# A minibinder against a bacterial zinc-finger protein

The target was a bacterial transcription factor zinc-finger domain-containing protein.

Target sequence: MNCPKCHGALHEMEIEGVKVDFCSPCKGIWFDKDEMAFMAELPADLPEADVQQSAVATDFDCPCCKNVKLQSMKFVKAEDLLIDRCPACQGIWLDQGELPKVEKIAAHIGDAKSKILFVSKQLGKRGYQILGVQA

Starting binder sequence: QNKALALLFLKAAKKASPESRETIILRFLDMARRKLARYRDYAAYEGGAYAEDFKEEIEFYEMIVKQAEEWVANPPTNKDIDAFRKKVEA

In silico complex, binder last:
């Protein structure tokens, strides 16, 4: 497997129990499908389905797929973080320094989902309480 | 989704070498404990007014914490992981 940026060999390494492919010169990381999601504690690599609409072709080769170029896209709509994803195998390339940003964004997504559920329950009870008082 | 995240951890654990499996199980336990603590905090809000509203989430993560703690003490086989995965899917 070769680095999409510098074309040097990728080396397997283990991060937090996950075997990923690392480029020593570029310090980028290749994740197979679902590995970035697992590392970031997300249910899927792309937490928002419509971010694929931001995808633009790149000149970077997929490390796994012959004659397939990676696509650059936003990780989430609200953030200015771009990731490179293979449309064939769905693997993801992160440049140096991007994994911590993915993890920080993923933690906020998890917090927000829990809060949305909590707010939904509060609104239900407060809505019924308000209606009960008026009734 | 709670199930989807748990299933990703179990898939990763089953695929892993014995050494990596231990690391993944510790991460599974830590994730489940954090989720459980958060839902328990929500359930306790306003003197426990929301206890029933978060019962399913609490029970789900209690099940995971219990299983993951057992696995920290007694490392699982692939068969053990598959049996629990079916429990999570149910």
């Amino acid at each position: 497997m070769n680095c999409p940026k510098c074309h040097g060999a990728l080396h397997e390494m283990e991060i937090e129990g996950v075997k990923v492919d690392f480029c020593s010169p570029c310090k980028g990381i290749w994740f197979d499908k679902d590995e970035m999601a697992f590392m970031a504690e997300l249910p899927a690599d792309l937490p928002e389905a419509d971010v694929q609409q931001s995808a633009v072709a790149t000149d970077f080769d997929c490390p796994c797929c012959k004659n397939v170029k990676l696509q650059s896209m936003k990780f989430v709509k609200a953030e200015d973080l771009l990731i490179d994803r293979c449309p064939a195998c769905q693997g993801i390339w992160l440049d140096q320094g991007e994994l911590p940003k993915v993890e920080k964004i993923a933690a906020h997504i998890g917090d927000a989902k829990s809060k949305i559920l909590f707010v939904s329950k509060q609104l239900g009870k407060r809505g019924y309480q308000i209606l009960g008082v008026q009734a | 989704q709670n199930k989807a995240l748990a299933l990703l951890f179990l898939k990763a654990a089953k695929k892993a070498s014995p050494e990596s499996r231990e690391t993944i199980i510790l991460r599974f336990l830590d994730m489940a404990r954090r989720k459980l603590a958060r839902y328990r905090d929500y359930a306790a809000y306003e003197g426990g007014a929301y206890a029933e509203d978060f019962k399913e989430e609490i029970e789900f993560y209690e099940m995971i914490v219990k299983q993951a703690e057992e696995w920290v003490a007694n490392p699982p086989t692939n068969k053990d992981i598959d049996a629990f995965r079916k429990k999570v899917e149910a």

All structures and changes in binding described here came from prediction, not measurement.

## 1. L5V and K35H

L5, in the binder's first helix, lay against target E41 and L42, while K35, in the second, had no lasting contact. With both mutations applied, predicted binding was enhanced, and the variant became the incumbent.

V5 kept these neighbours and added target P43, H35 stayed unengaged, and binder Y42 gained a hydrogen bond to target S114. The compact valine may have fitted this patch better, although it was not tested alone.

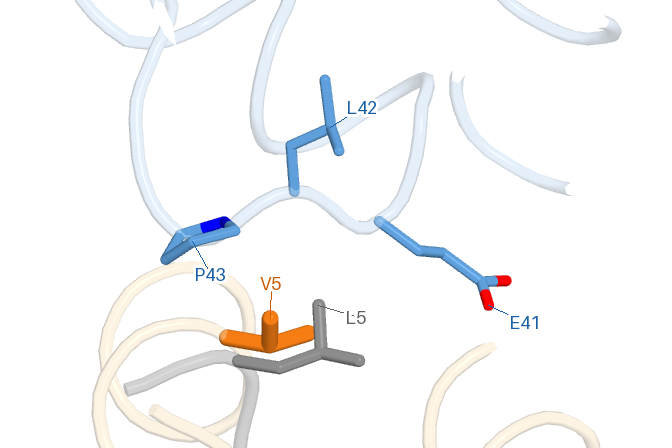
L5V beside target E41, L42 and P43, with the old side chain gray, the new one orange and target residues blue. Throughout, dashed lines are the polar contacts of just the one model drawn; the text goes by what most predictions agree on, which may be fewer bonds.

## 2. T23R, R38S, Y42Q and E46Y

Binder T23 rested on target E16 and G17. R38 formed a salt bridge with target D111 and a hydrogen bond to S114, Y42 engaged S114 and F118, and E46 paired with R126. Predicted binding fell relative to the incumbent.

R23 paired with target E14 and Y46 reached F118, but S38 disengaged and Q42 only grazed S114. Binder Y45 and Y50 also lost packing. These losses probably outweighed the gains.

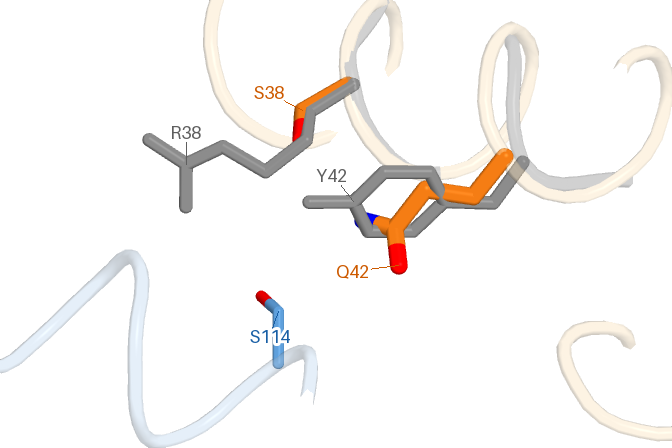
Y42Q and R38S near target S114, with the old binder laid onto the new pose.

## 3. A12F and R27H

Binder A12, in the first helix, touched only target F38. R27, in the second, formed a salt bridge with E16, lay against E16 and F38, and hydrogen-bonded to the backbone of both and of M39. The pair was predicted to help binding greatly, and both mutations were carried forward.

F12 spread across target V18, D34, E35 and F38, while H27 exchanged the arginine's network for a hydrogen bond to E41. The phenyl ring plausibly buried surface that alanine had left open, though the histidine may have shared the credit.

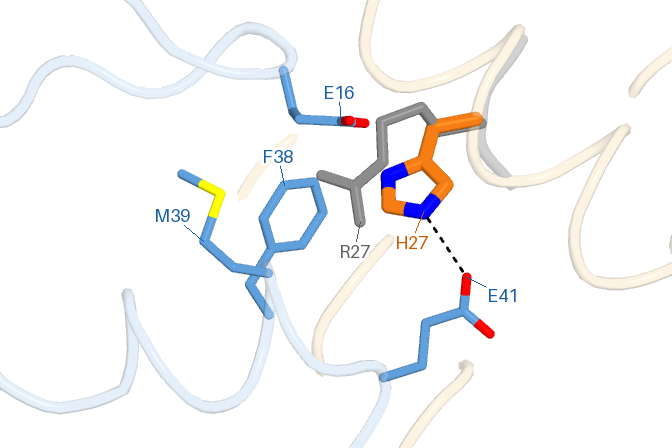
R27H among target E16, F38, M39 and E41.

## 4. F12P, I24V, R38Y and D53Q

Binder F12 and I24 both touched target F38, R38 held D111 and S114, and D53, in the third helix, met K121 and paired with K125. The variant's predicted engagement faded sharply.

No reliable complex emerged, so its contacts were unknown. Proline tends to disrupt helices, and two salt bridges had been removed, any of which could have contributed.

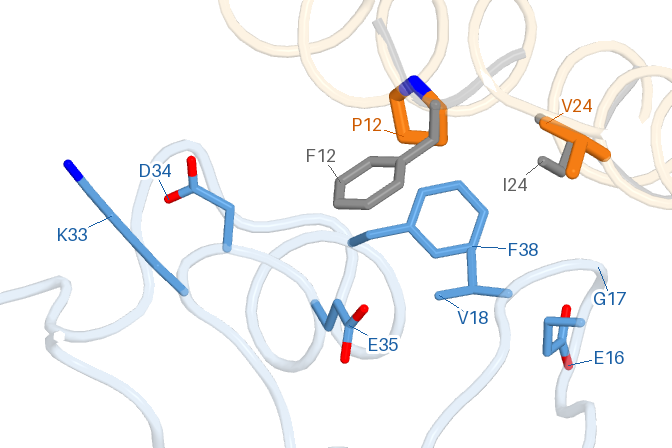
F12P and I24V, laid onto the earlier pose, near target E16, G17, V18, K33, D34, E35 and F38.

## 5. F12Y, I24V, Y42W and E46A

Binder F12 and I24 flanked target F38, Y42 engaged S114 and F118, and E46 paired with R126. With these mutations applied, binding was predicted to be greatly reduced.

The binder could not be placed with confidence. Burying a hydroxyl at position 12, enlarging the ring at 42 and losing the charge at 46 were all possible costs.

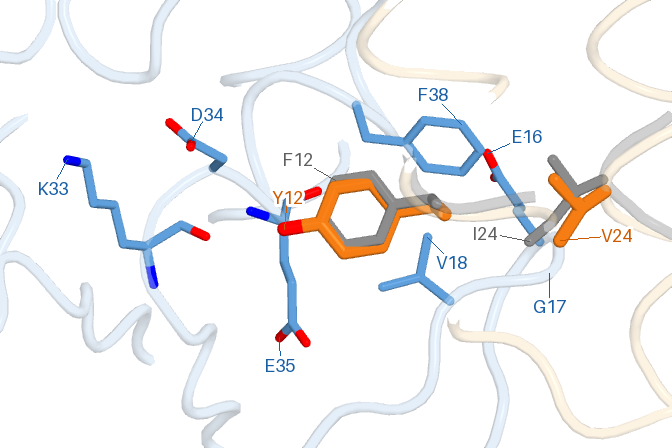
F12Y and I24V near target E16, G17, V18, K33, D34, E35 and F38.

## 6. L8Q and R38M

Binder L8, in the first helix, sat against target D34 and A37, and R38 bonded to D111 and S114. Modelled binding was down against the incumbent.

Q8 merely brushed its surroundings. M38 touched target S114 without either polar bond, and binder Y42 lost its hydrogen bond there. Methionine apparently offered arginine's reach without the charge needed for D111, while glutamine seemed a poor substitute for leucine's nonpolar surface.

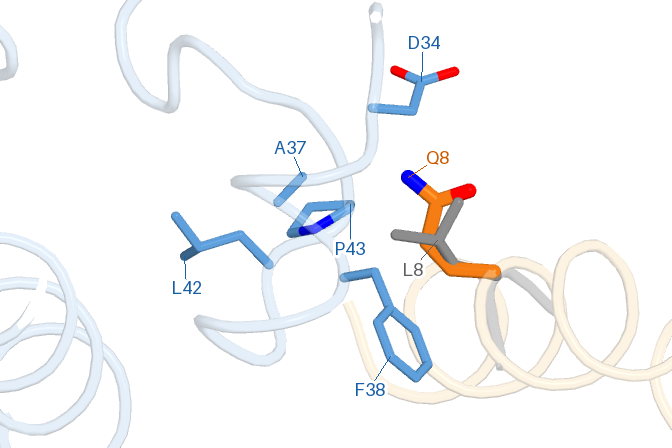
L8Q beside target D34, A37, F38, L42 and P43.

## 7. N2E, T23V, L26F and E57K

Binder N2 and L26 had no persistent contacts, T23 lay on target E16 and G17, and E57, in the third helix, skimmed L117. Together the mutations were predicted to help binding, and this variant became the incumbent.

V23 kept threonine's partners, K57 settled against target L117, and E2 and F26 remained unengaged. Binder Y39 replaced Y42 in hydrogen-bonding to target S114, R38 added packing there, and F54 lost touch with K121. Better nonpolar contact from valine and the lysine stem was one possible explanation.

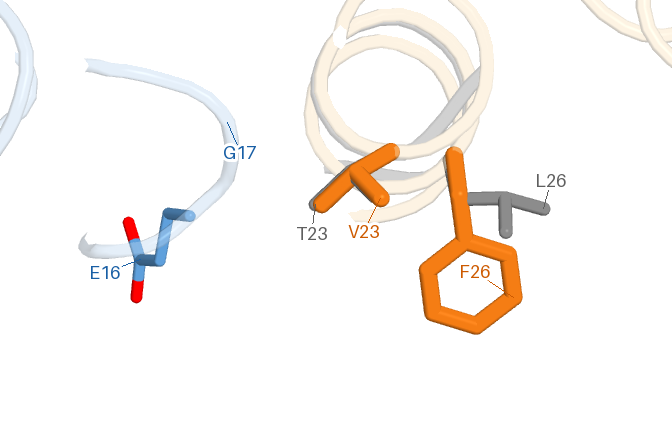
T23V and L26F, with target E16 and G17.

## 8. M31N and R38S

In the binder's second helix, M31 leaned on target E41, and R38 was seated against D111 and S114. Computed engagement with the target weakened markedly.

N31 stayed on E41 and added a hydrogen bond, whereas S38 lost its hold. Serine was presumably too short to bridge the gap, and it had no charge to offer. Every replacement of R38 so far had accompanied a predicted loss, though never on its own.

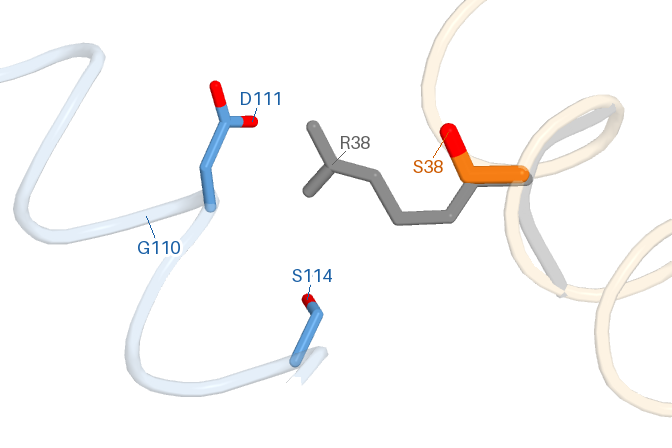
R38S opposite target G110, D111 and S114.

## 9. I24V and M31F

Binder I24 contacted target G17 and F38, and M31 contacted E41. With both mutations applied, predicted binding was roughly maintained, and the incumbent stayed.

V24 and F31 kept the same partners, suggesting that both sites tolerated some variation in nonpolar shape. I24V therefore seemed unlikely to have been the main cause of the losses in variants 4 and 5.

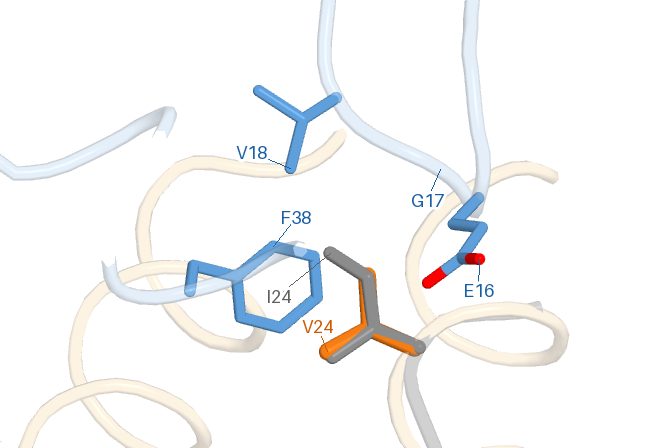
I24V beside target E16, G17, V18 and F38.

## 10. L8Y and F12W

Binder L8 touched target D34, A37 and F38, and one helical turn away F12 covered V18, D34, E35 and F38. Predicted binding dropped far below that of the incumbent.

Modelling gave no trustworthy arrangement. Two larger side chains may have crowded the space around target F38, so the earlier gain with A12F was no general argument for bulk.

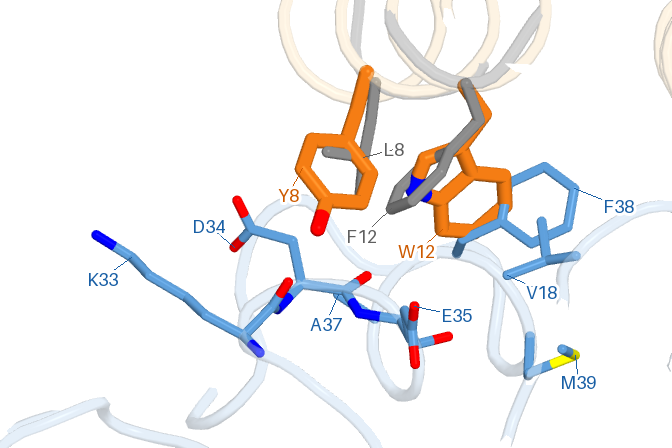
F12W and L8Y, laid onto the earlier pose, near target V18, K33, D34, E35, A37, F38 and M39.

## 11. L8F and Y42E

Binder L8 adjoined target D34, A37 and F38, while Y42 lay against S114 and F118. This combination was predicted to hurt binding severely.

The placement of the binder remained uncertain. A rigid ring may have fitted poorly at position 8, and glutamate would have put a charge where an aromatic face had met target F118.

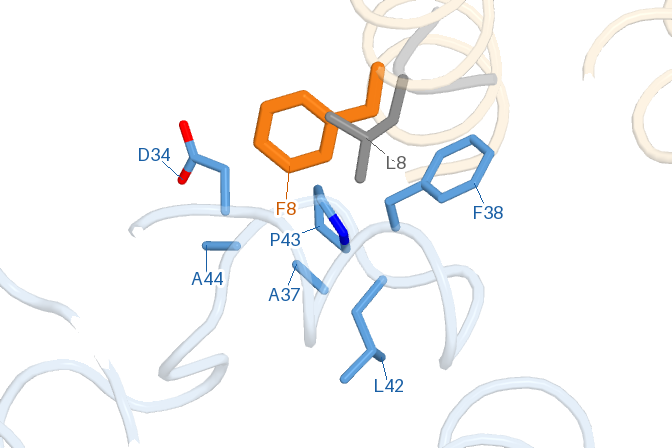
L8F beside target D34, A37, F38, L42, P43 and A44.

## 12. V23Y and Y50S

Binder V23 covered target E16 and G17, and Y50, in the third helix, lay along K121, Q122 and K125. The variant's engagement was expected to fade substantially.

Y23 retained only E16, S50 lost contact, and binder E46 no longer paired with target R126. Aromatic rings can pack along the hydrocarbon stems of lysine and glutamine, and serine probably left that surface uncovered.

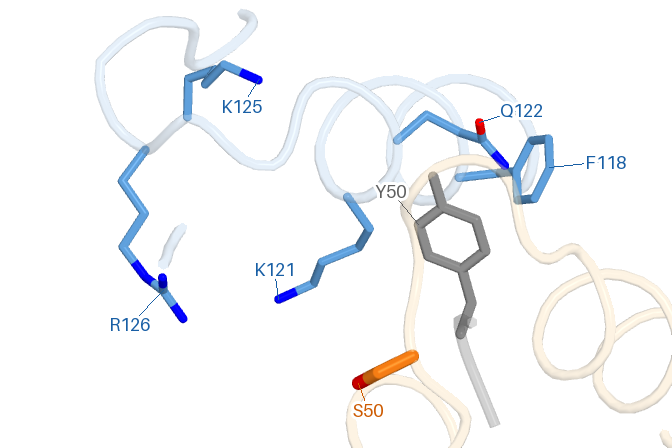
Y50S opposite target F118, K121, Q122, K125 and R126.

## 13. V23A and A49W

Binder V23 rested on target E16 and G17, while the backbone of A49 hydrogen-bonded to K125. With these mutations applied, modelled binding was reduced.

A23 scarcely reached its neighbours. W49 lay against target K125 without the backbone bond, and binder F54 regained K121. The added packing apparently did not repay the lost bond and the thinner contact at position 23.

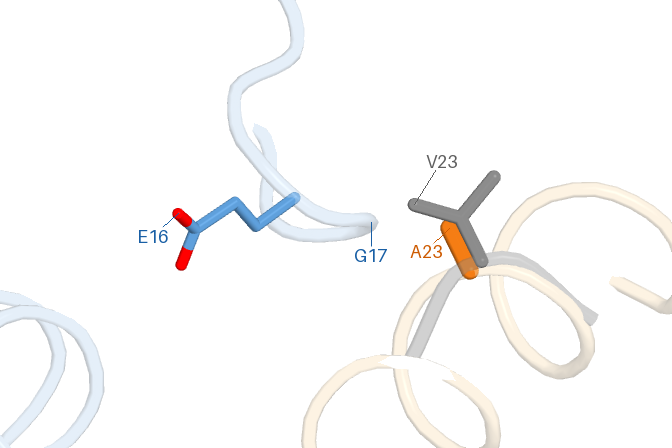
V23A beside target E16 and G17.

## 14. F9W and S20Y

Binder F9, in the first helix, met target F38 and E41. S20, in the second, hydrogen-bonded to E14 and sat against G17. Computed binding was sharply down against the incumbent.

No dependable binding geometry was found. Both mutations added bulk at existing contacts, so crowding was plausible at either site.

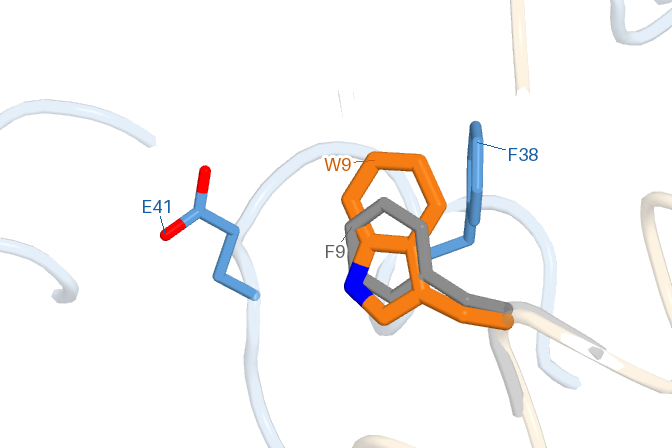
F9W, laid onto the earlier pose, beside target F38 and E41.

## 15. Q1K and Y45M

The binder's terminal Q1 grazed target P43, and Y45, in a loop, touched F118 and Q122. The pair was predicted to hurt binding considerably.

K1 remained marginal, while M45 kept F118 but lost Q122. A flexible methionine may have covered this surface less well than a ring, although the contacts hardly explained so large a drop.

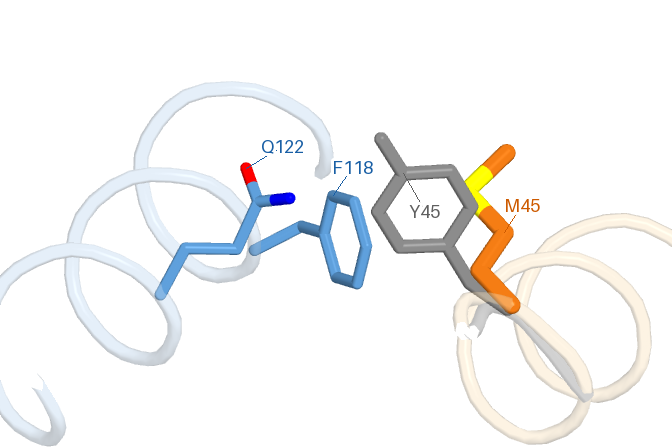
Y45M beside target F118 and Q122.

## 16. S20N and Y50F

Binder S20 hydrogen-bonded to target E14 beside G17, and Y50 lay along K121, Q122 and K125. Predicted engagement with the target declined.

N20 preserved serine's contacts and added packing against E14, and F50 kept all of tyrosine's partners. The contacts did not account for this outcome.

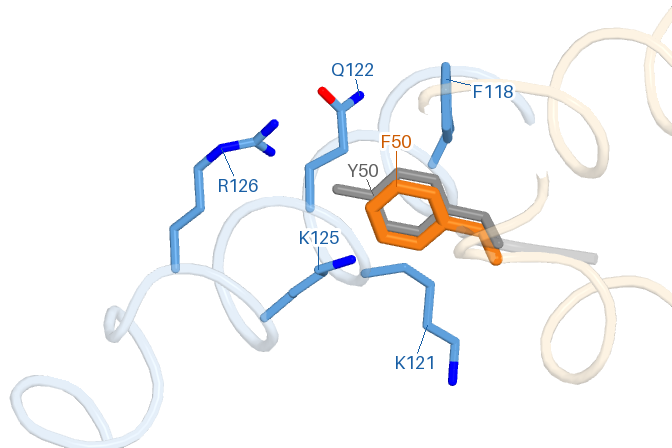
Y50F beside target F118, K121, Q122, K125 and R126.

## 17. L8V and R34N

Binder L8 spanned target D34, A37 and F38, and R34, in the second helix, formed a salt bridge with E41. With both mutations applied, predicted binding was greatly reduced.

V8 retained only F38, N34 disengaged, and binder R38 lost its packing against target S114. Both new side chains were probably too short, and asparagine lacked the complementary charge.

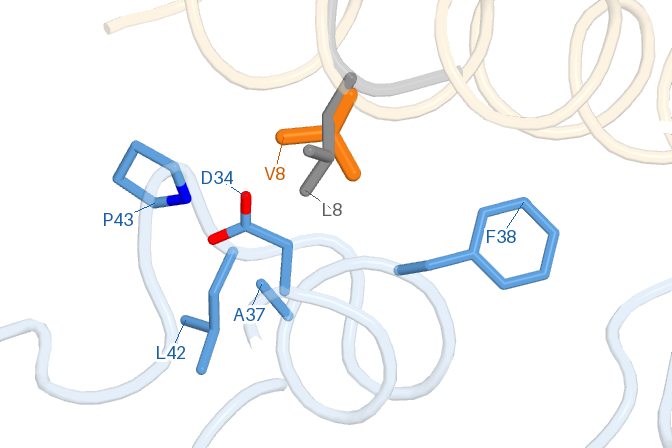
L8V beside target D34, A37, F38, L42 and P43.

## The final design

The best design was variant 7, carrying N2E, L5V, A12F, T23V, L26F, R27H, K35H and E57K. It was predicted to bind far better than the starting design, with a confidently modelled interface.

Final binder sequence: QEKAVALLFLKFAKKASPESREVIIFHFLDMARRHLARYRDYAAYEGGAYAEDFKEKIEFYEMIVKQAEEWVANPPTNKDIDAFRKKVEA

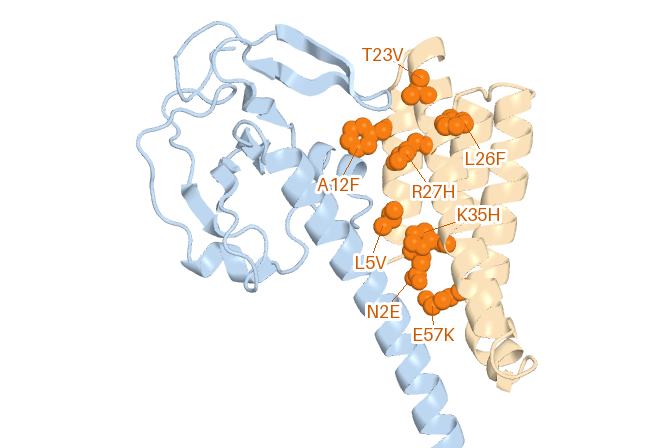
The final complex, with the target pale blue, the binder pale orange and side chains that differ from the start as orange spheres.

## What the predictions favored

Two target surfaces carried the interface. Around target F38, the predictions favored closely fitted nonpolar side chains on the binder: L8, F9 and especially F12, with isoleucine or valine at 24. Binder V5 suited target L42 and P43, and V23 suited E16 and G17. At the acidic edges, binder K11, R34 and S20 met target D34, E41 and E14, respectively.

Along the target helix from D111 to R126, the predictions favored a long, positive R38 on the binder, facing D111 and S114, and an acidic E46 facing R126. Between them, binder Y39, Y42, Y45, Y50 and F54 provided aromatic cover from target S114 to K125.

The changes to avoid were replacing binder L8 or F12, adding bulk at 9 or 20, shortening the arginines at 34 and 38, and stripping rings from 42, 45 or 50. Because mutations always came in groups, these preferences remained inferences about individual positions.